Mutating a minibinder against a ribosomal-protein-alanine N-acetyltransferase

The target is ribosomal-protein-alanine N-acetyltransferase from Candidatus Thermoplasmatota, or possibly one domain of it.

Target sequence: MEARIRDMVLEDLPWVVATAHRTLSERYRPSLFTDILARWPRGCLIAEASGRRVGFLMGALYGSEARVLMVAVVEEFRRRGIGTALMEEFERRAKESGAQRITLEVRTSNDGAIRLYRRLGYRVVGTLISYYADGSDAFLMEKVLEH

Starting binder sequence: MSERSKATLFIIRLFDEFDVDDSTREEVREIFLKRIRELFGGNPEEFKIYVEVMEIVLREYFGFNDENQ

Folding the sequences together gives this model.
């Protein structure tokens, strides 16, 4: 299945917040989403398929490092390449903005996401002990971008 | 910024101010509607816009739990 990837806009945020609540383990204050979008709009993406929103990615840019802060795909549309499409578009946006690498955190137990990131060229560069609110560990993963 | 975009930001802030996770859609609607009436009830055009946006946001946020709404 091919998804269309587009810029996130302010009017997407109610859907984004609701979707994050349903799909991610961590709970974030809704105003954090407005802050992320305002700081780097180009790094915030919506995936659409069949005329509806099916996923999102929000990132941040810190000098030469871009970070994936959140990525989610609605359950009914998982394993159809949407996560890959979001990550690939984010990579293009990060390169466009001068990033030399992309980093992200992922629960050490999330084998599916880790496999996806490895296929996309990410590697584990650290372990963050008790990183999440529930005490779970994270891998820090990184991809160096070619220019 | 459009009035609908201002309303969206306002409703998102209400989510920050109130603990919506322990509340039903109807409970949150009552709280938010009361606040909108207090601030915008004197202007029918603004009131209508803020209520419309509130309904959209609540539908998006609570849509996964429709039997409780």
């Amino acid at each position: 299945m091919e998804a269309r990837i587009r810029d996130m806009v302010l009017e997407d945020l109610p859907w984004v917040v609701a979707t994050a609540h349903r799909t991610l383990s961590e709970r974030y204050r809704p105003s954090l989403f407005t802050d992320i979008l305002a700081r780097w709009p180009r790094g915030c993406l919506i995936a659409e398929a069949s005329g509806r929103r099916v996923g999102f990615l929000m990132g941040a840019l810190y000098g030469s490092e871009a970070r994936v802060l959140m990525v989610a795909v609605v359950e009914e549309f998982r394993r159809r390449g949407i996560g890959t499409a979001l990550m690939e578009e984010f990579e293009r946006r990060a390169k466009e903005s001068g990033a030399q690498r992309i980093t992200l955190e992922v629960r050490t137990s999330n084998d599916g996401a880790i496999r996806l990131y490895r296929r996309l060229g990410y590697r584990v560069v650290g372990t963050l002990i008790s990183y999440y609110a529930d005490g779970s560990d994270a891998f820090l993963m990184e991809k160096v971008l070619e220019h | 910024m459009s009035e609908r975009s201002k309303a969206t930001l306002f409703i998102i802030r209400l989510f920050d101010e109130f603990d919506v996770d322990d509340s039903t859609r109807e409970e949150v609607r009552e709280i938010f509607l009361k606040r909108i009436r207090e601030l915008f009830g004197g202007n029918p055009e603004e009131f209508k816009i803020y209520v419309e946006v509130m309904e959209i946001v609540l539908r998006e946020y609570f849509g996964f739990n429709d039997e409780n709404q």

Every structure here is a computed model of binder and target, so the binding outcomes are predictions, not measurements.

What do L9E and E60K do to the binder's predicted affinity? They reduce it, and the starting design remains the parent. The mutations put a negative charge in helix 1 and reverse a charge in helix 3. Neither design can be placed reliably on the target, so contacts cannot explain the drop.

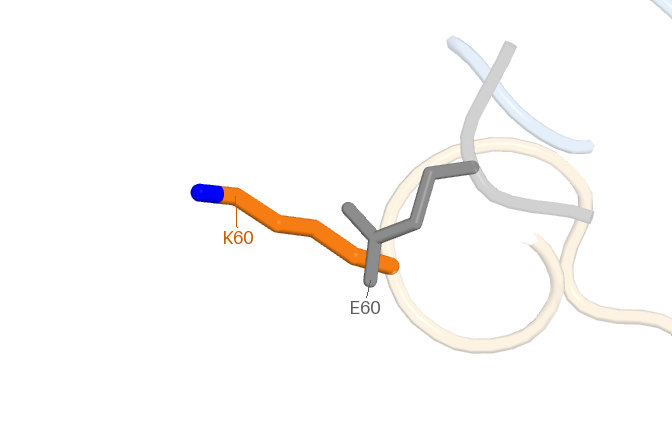
E60K, with the old binder overlaid on the new pose and no target residue near enough to draw; close-ups show old side chains gray, new ones orange and target residues blue. Only one of the repeated predictions is pictured each time, with dashes for its possible hydrogen bonds; the text goes by what most predictions agree on, which may be fewer bonds.

Weaker or stronger in prediction: the binder with S5F, L9Y and F64P? Weaker, so this candidate is dropped. Helix 1 gains two aromatic rings and helix 3 a proline, which tends to disrupt helices. With both poses uncertain, no particular mutation can be blamed.

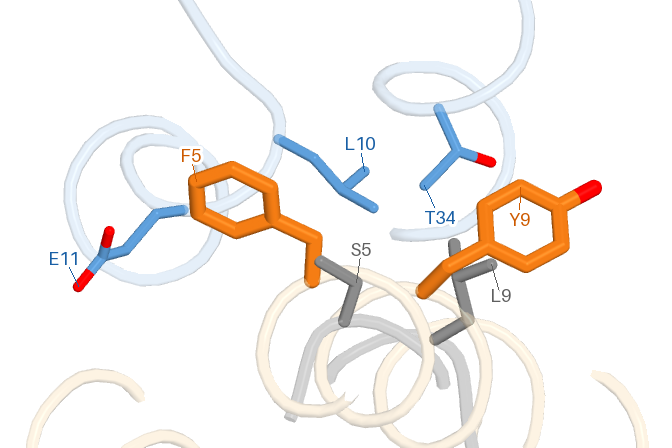
L9Y and S5F, with target L10, E11 and T34.

Does D16T reduce predicted affinity? Yes, and the parent stays. A carboxylate in helix 1 gives way to a neutral, branched side chain, but again there is no dependable pose from which to read a cause.

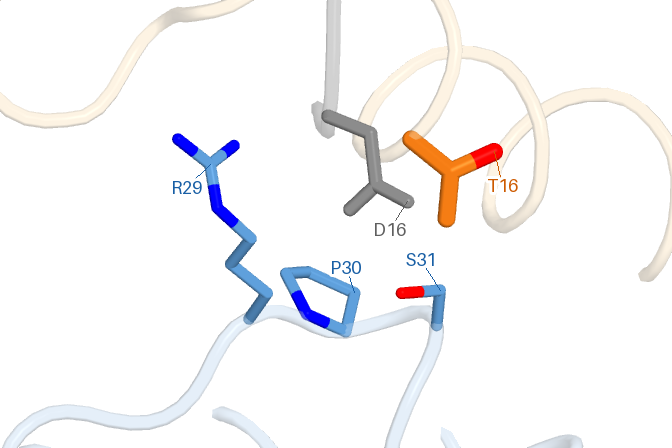
D16T, with target R29, P30 and S31.

Would E38K be expected to mature affinity? Yes, predicted affinity rises, and this candidate becomes the parent. The binder now has a well-defined pose, although K38, in helix 2, makes no consistent contact with the target. The charge reversal may act indirectly, through the binder's fold or overall charge.

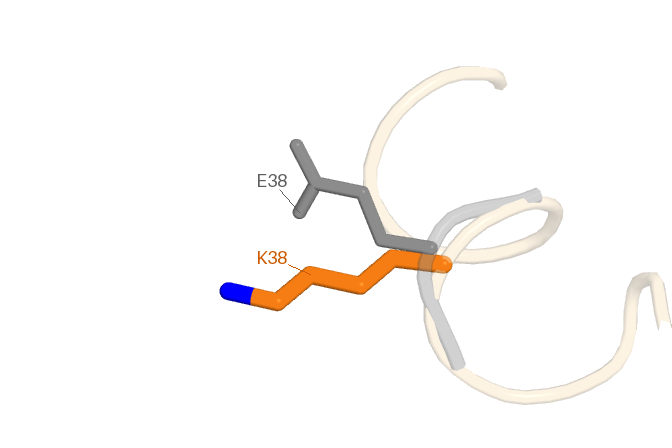
E38K, with no target residue near enough to draw.

Is predicted binding enhanced by D16T on this parent? No, it is greatly diminished, and the mutation is dropped. Binder D16 hydrogen-bonds to target S31, including its backbone, while its own backbone bonds to target R29. With threonine the pose becomes uncertain, probably because a single hydroxyl cannot replace the carboxylate's set of bonds.

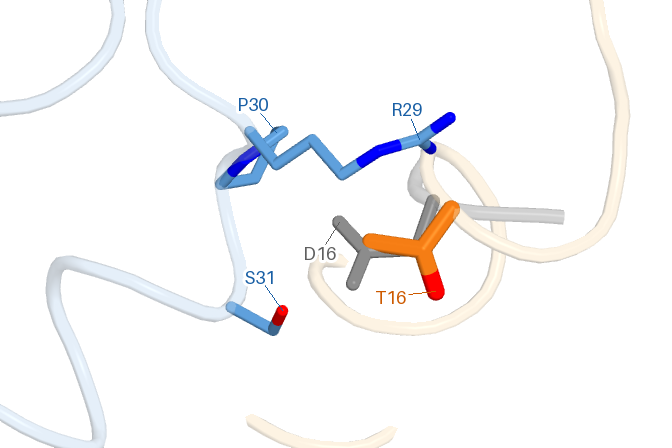
D16T overlaid on the parent's pose, with target R29, P30 and S31.

What do S2T, T8S and E60A do to predicted affinity? They cut it sharply, so the parent stands. Binder S2 only grazes target E11, but T8 rests against target L10 and P14, and E60 lies over target P14 and W15, with a backbone hydrogen bond to R22. The candidate has no reliable pose. Shrinking two side chains around target P14 is a plausible cause, though neither is tested alone.

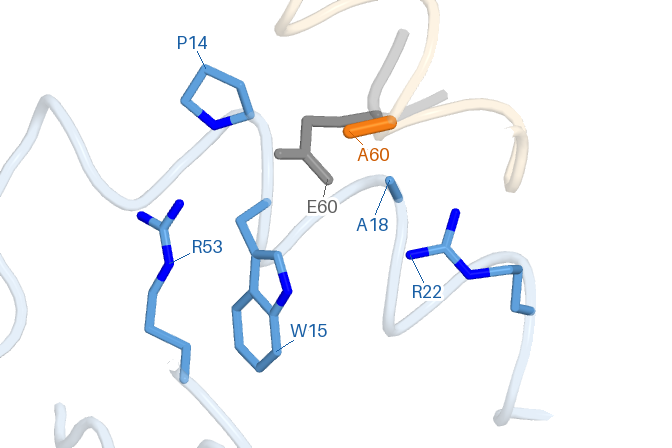
E60A overlaid on the parent's pose, with target P14, W15, A18, R22 and R53.

Weaker or stronger in prediction: the binder with S2K and T8V? Weaker, and both are discarded. Valine is about the size of threonine and might suit nonpolar target L10 and P14, while lysine might suit target E11. Yet the pose becomes uncertain, and the parent's contacts do not explain why.

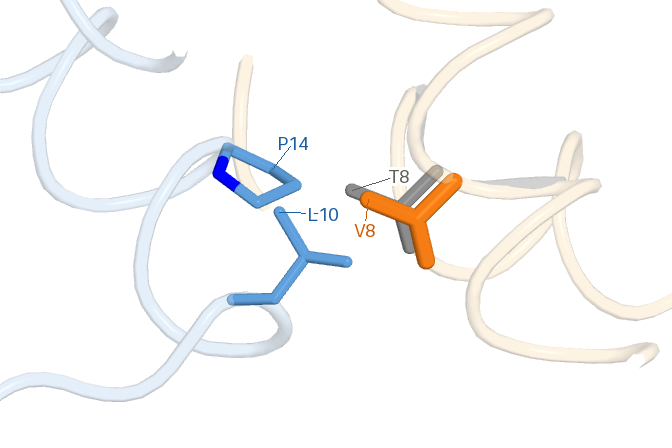
T8V, with target L10 and P14.

Does L9H reduce predicted affinity? Yes, severely, and leucine stays. Binder L9, in helix 1, nestles against target L10 and T34, whereas the histidine version has no settled pose. This spot appears to suit a greasy, aliphatic side chain better than a polar ring.

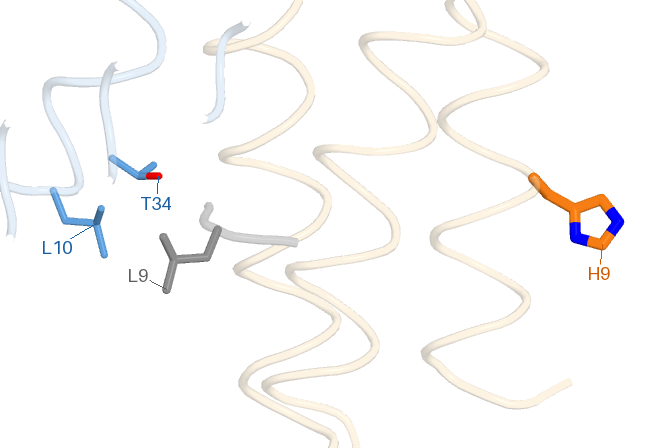
L9H overlaid on the parent's pose, with target L10 and T34.

Would T8V, F15M and Y61F be expected to mature affinity? Yes, the predicted gain is large, and all three pass into the new parent. Binder V8 keeps target P14 but loses L10, and M15 meets target P30 as F15 did. In helix 3, F61 gives up the tyrosine's hydrogen bond to target R27, keeps V17 and adds P30. Binder D16 also settles against target R29. Removing two hydroxyls may suit this nonpolar surface, but the credit cannot be divided, and T8V was also part of an earlier losing pair.

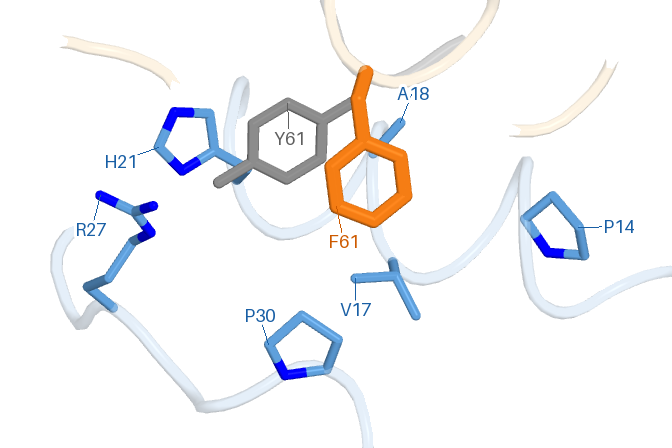
Y61F, with target P14, V17, A18, H21, R27 and P30.

Is predicted binding enhanced by E67D? No, it is essentially unaltered, and the parent is kept. Neither acid holds a contact with the target from this loop near the binder's end. A hydrogen bond appears between binder D21 and target H21, without evident benefit.

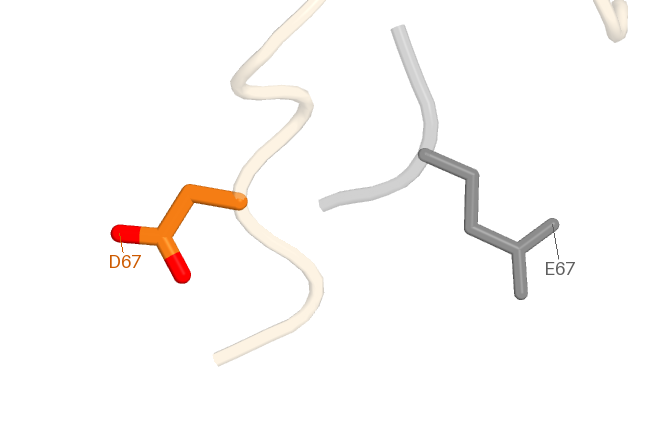
E67D, with the old binder overlaid on the new pose and no target residue near enough to draw.

What does D21A do to predicted affinity? It leaves it about the same, so the parent is unchanged. Binder D21, in a loop, forms a salt bridge with target R27, while alanine merely brushes target H21 and R27. Binder F61 shifts from target V17 and P30 to H21. The bridge seems dispensable, perhaps because water competes well for such charged groups.

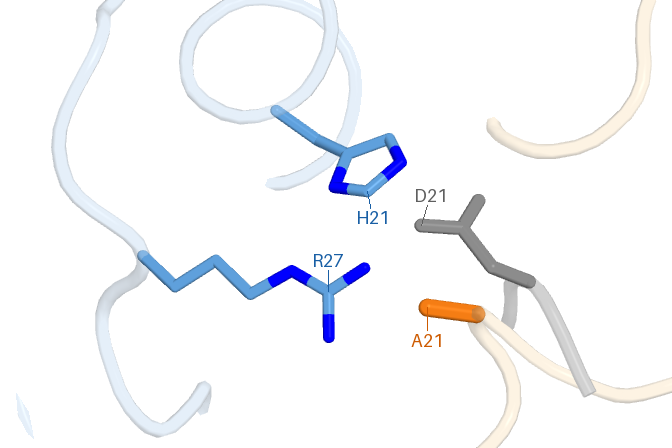
D21A, with target H21 and R27.

Weaker or stronger in prediction: the binder with I12F, D21E and F61L? Much weaker, and none is kept. Binder F12, in helix 1, retains the isoleucine's contacts with target L13, P14, P30 and T34 and adds V17. Binder E21 loses the salt bridge, and L61 trades target V17 and P30 for A18. Binder V8 also leaves target P14, and E60 loses its bond to target R22. Since D21A costs little, the changes at 12 and 61 are likelier causes: the bulky F12 may push its neighbors out of place.

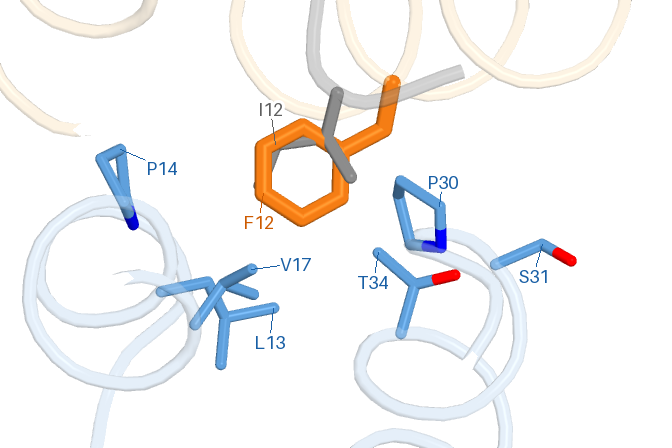
I12F, with target L13, P14, V17, P30 and T34.

Do R13Q, E60K and F64L reduce predicted affinity? Yes, by a wide margin, and the parent holds. Binder position 13 loses only a faint touch on target S31, and position 64 has no lasting contact either way. Binder K60, however, loses target W15 and brings a positive charge near target R53, while F61 slips off target P30. Repulsion from R53 is a reasonable, though unisolated, explanation.

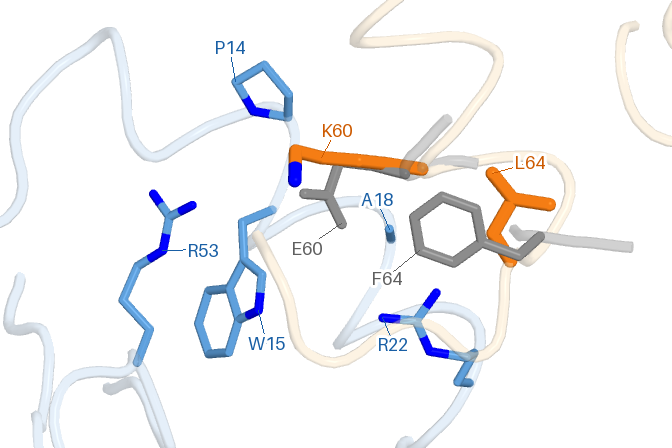
E60K and F64L, with target P14, W15, A18, R22 and R53.

Would E60S and F61Y be expected to mature affinity? No, they erode predicted affinity heavily and are dropped. The short binder S60 only skims target P14 and A18, losing W15 and the bond to R22. Binder Y61 keeps target V17 but swaps P30 for H21. The result fits a preference for a long acid at 60 and a nonpolar ring at 61, without separating the two.

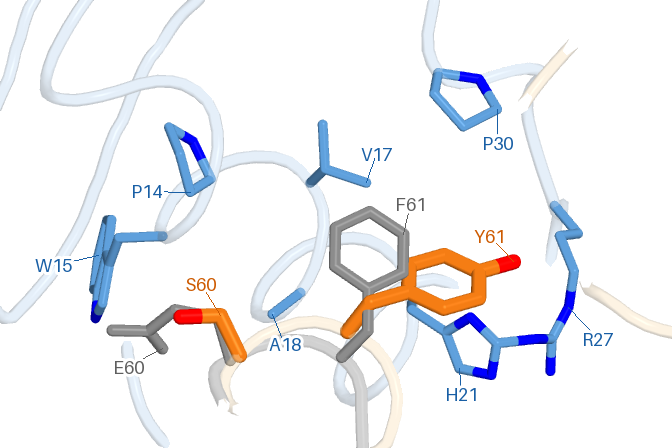
F61Y and E60S, with target P14, W15, V17, H21, R27 and P30.

Is predicted binding enhanced by M1V and I12L? No, it falls steeply, and the parent stays. Binder position 1 loses a marginal contact with target L10. Binder L12 still meets target L13, P30 and T34 but misses P14, and F61 moves from target V17 and P30 to H21. Isoleucine's branching may fit best here, although the same F61 shift costs little with D21A, so contacts explain the loss only partly.

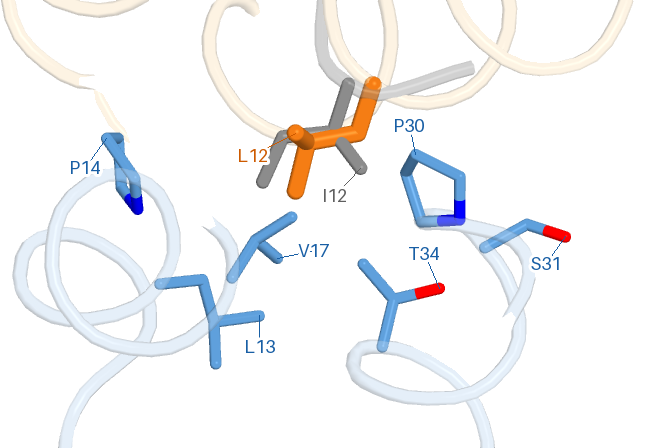
I12L, with target L13, P14, V17, P30 and T34.

What do V8L and V57A do to predicted affinity? They raise it, making this candidate the parent. Binder L8 spans target L10, E11 and P14, where valine reached only P14, and the smaller A57 in helix 3 still meets P14. Binder E60 exchanges its bond to target R22 for a salt bridge with R53, F61 moves from target P30 to P14, and I12 leaves target T34. Lengthening one side chain while trimming the other may seat both helices better around target P14.

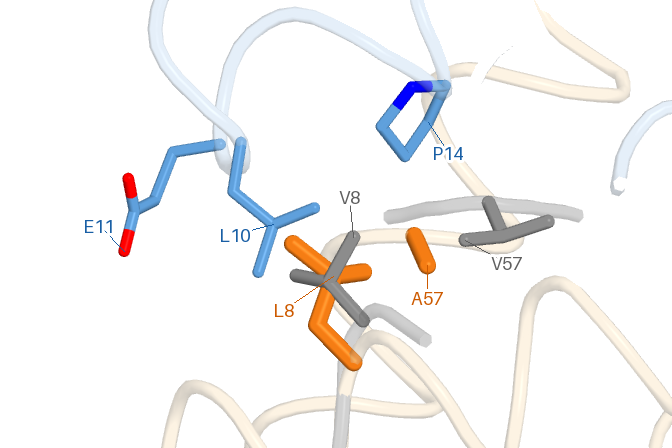
V8L and V57A, with target L10, E11 and P14.

Weaker or stronger in prediction: the binder with L8V and E52S? Much weaker, so the parent is retained. Binder V8 touches only target E11, losing L10 and P14, and F61 slides from target P14 to A18. New hydrogen bonds, from binder S5 to target E11 and from binder E60 to target R22, do not compensate. Binder position 52 has no stable contact either way, so the lost leucine is the likelier cause.

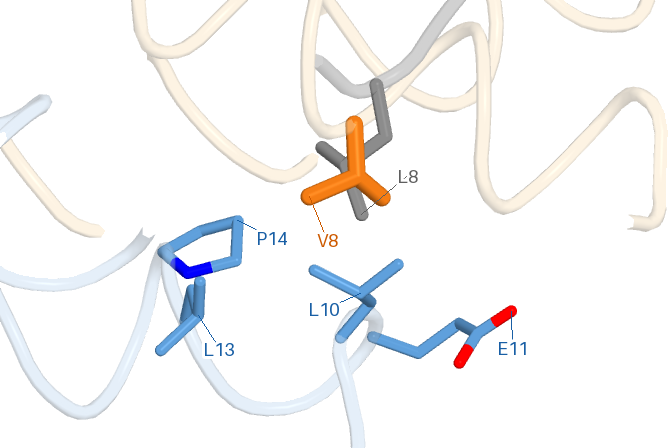
L8V, with target L10, E11, L13 and P14.

The best design overall carries T8L, F15M, E38K, V57A and Y61F. It has a confidently modeled interface and is predicted to bind far better than the start.

Final binder sequence: MSERSKALLFIIRLMDEFDVDDSTREEVREIFLKRIRKLFGGNPEEFKIYVEVMEIALREFFGFNDENQ

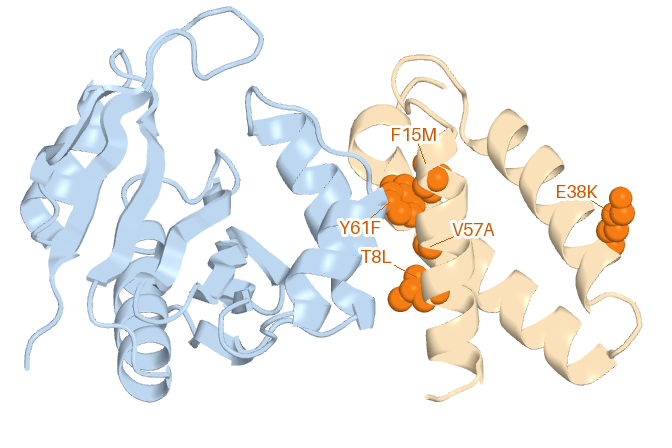
The final complex, with the target pale blue, the binder pale orange and side chains that differ from the start as orange spheres.

The predictions favor a binder that surrounds target P14 with nonpolar surface from helices 1 and 3. In helix 1, that means leucine at 8 for target L10, E11 and P14, leucine at 9 for target L10 and T34, and isoleucine at 12 with methionine at 15 near target P30. In helix 3, binder A57 and F61 flank target P14, F61 also covers V17, and F64 lies against target A18, T19 and R22.

Two acids appear valuable: binder D16 for hydrogen bonds to target S31, and binder E60 for covering target P14 and W15 while pairing with R53. Lysine at binder 38 helps without a steady contact, whereas binder 21 tolerates alanine and 67 tolerates aspartate.

The models most clearly disfavor histidine at binder 9 and threonine at 16. On evidence from combined mutations, they also argue against a short or positive side chain at 60, leucine or phenylalanine at 12, leucine or tyrosine at 61, and shortening the leucine at 8.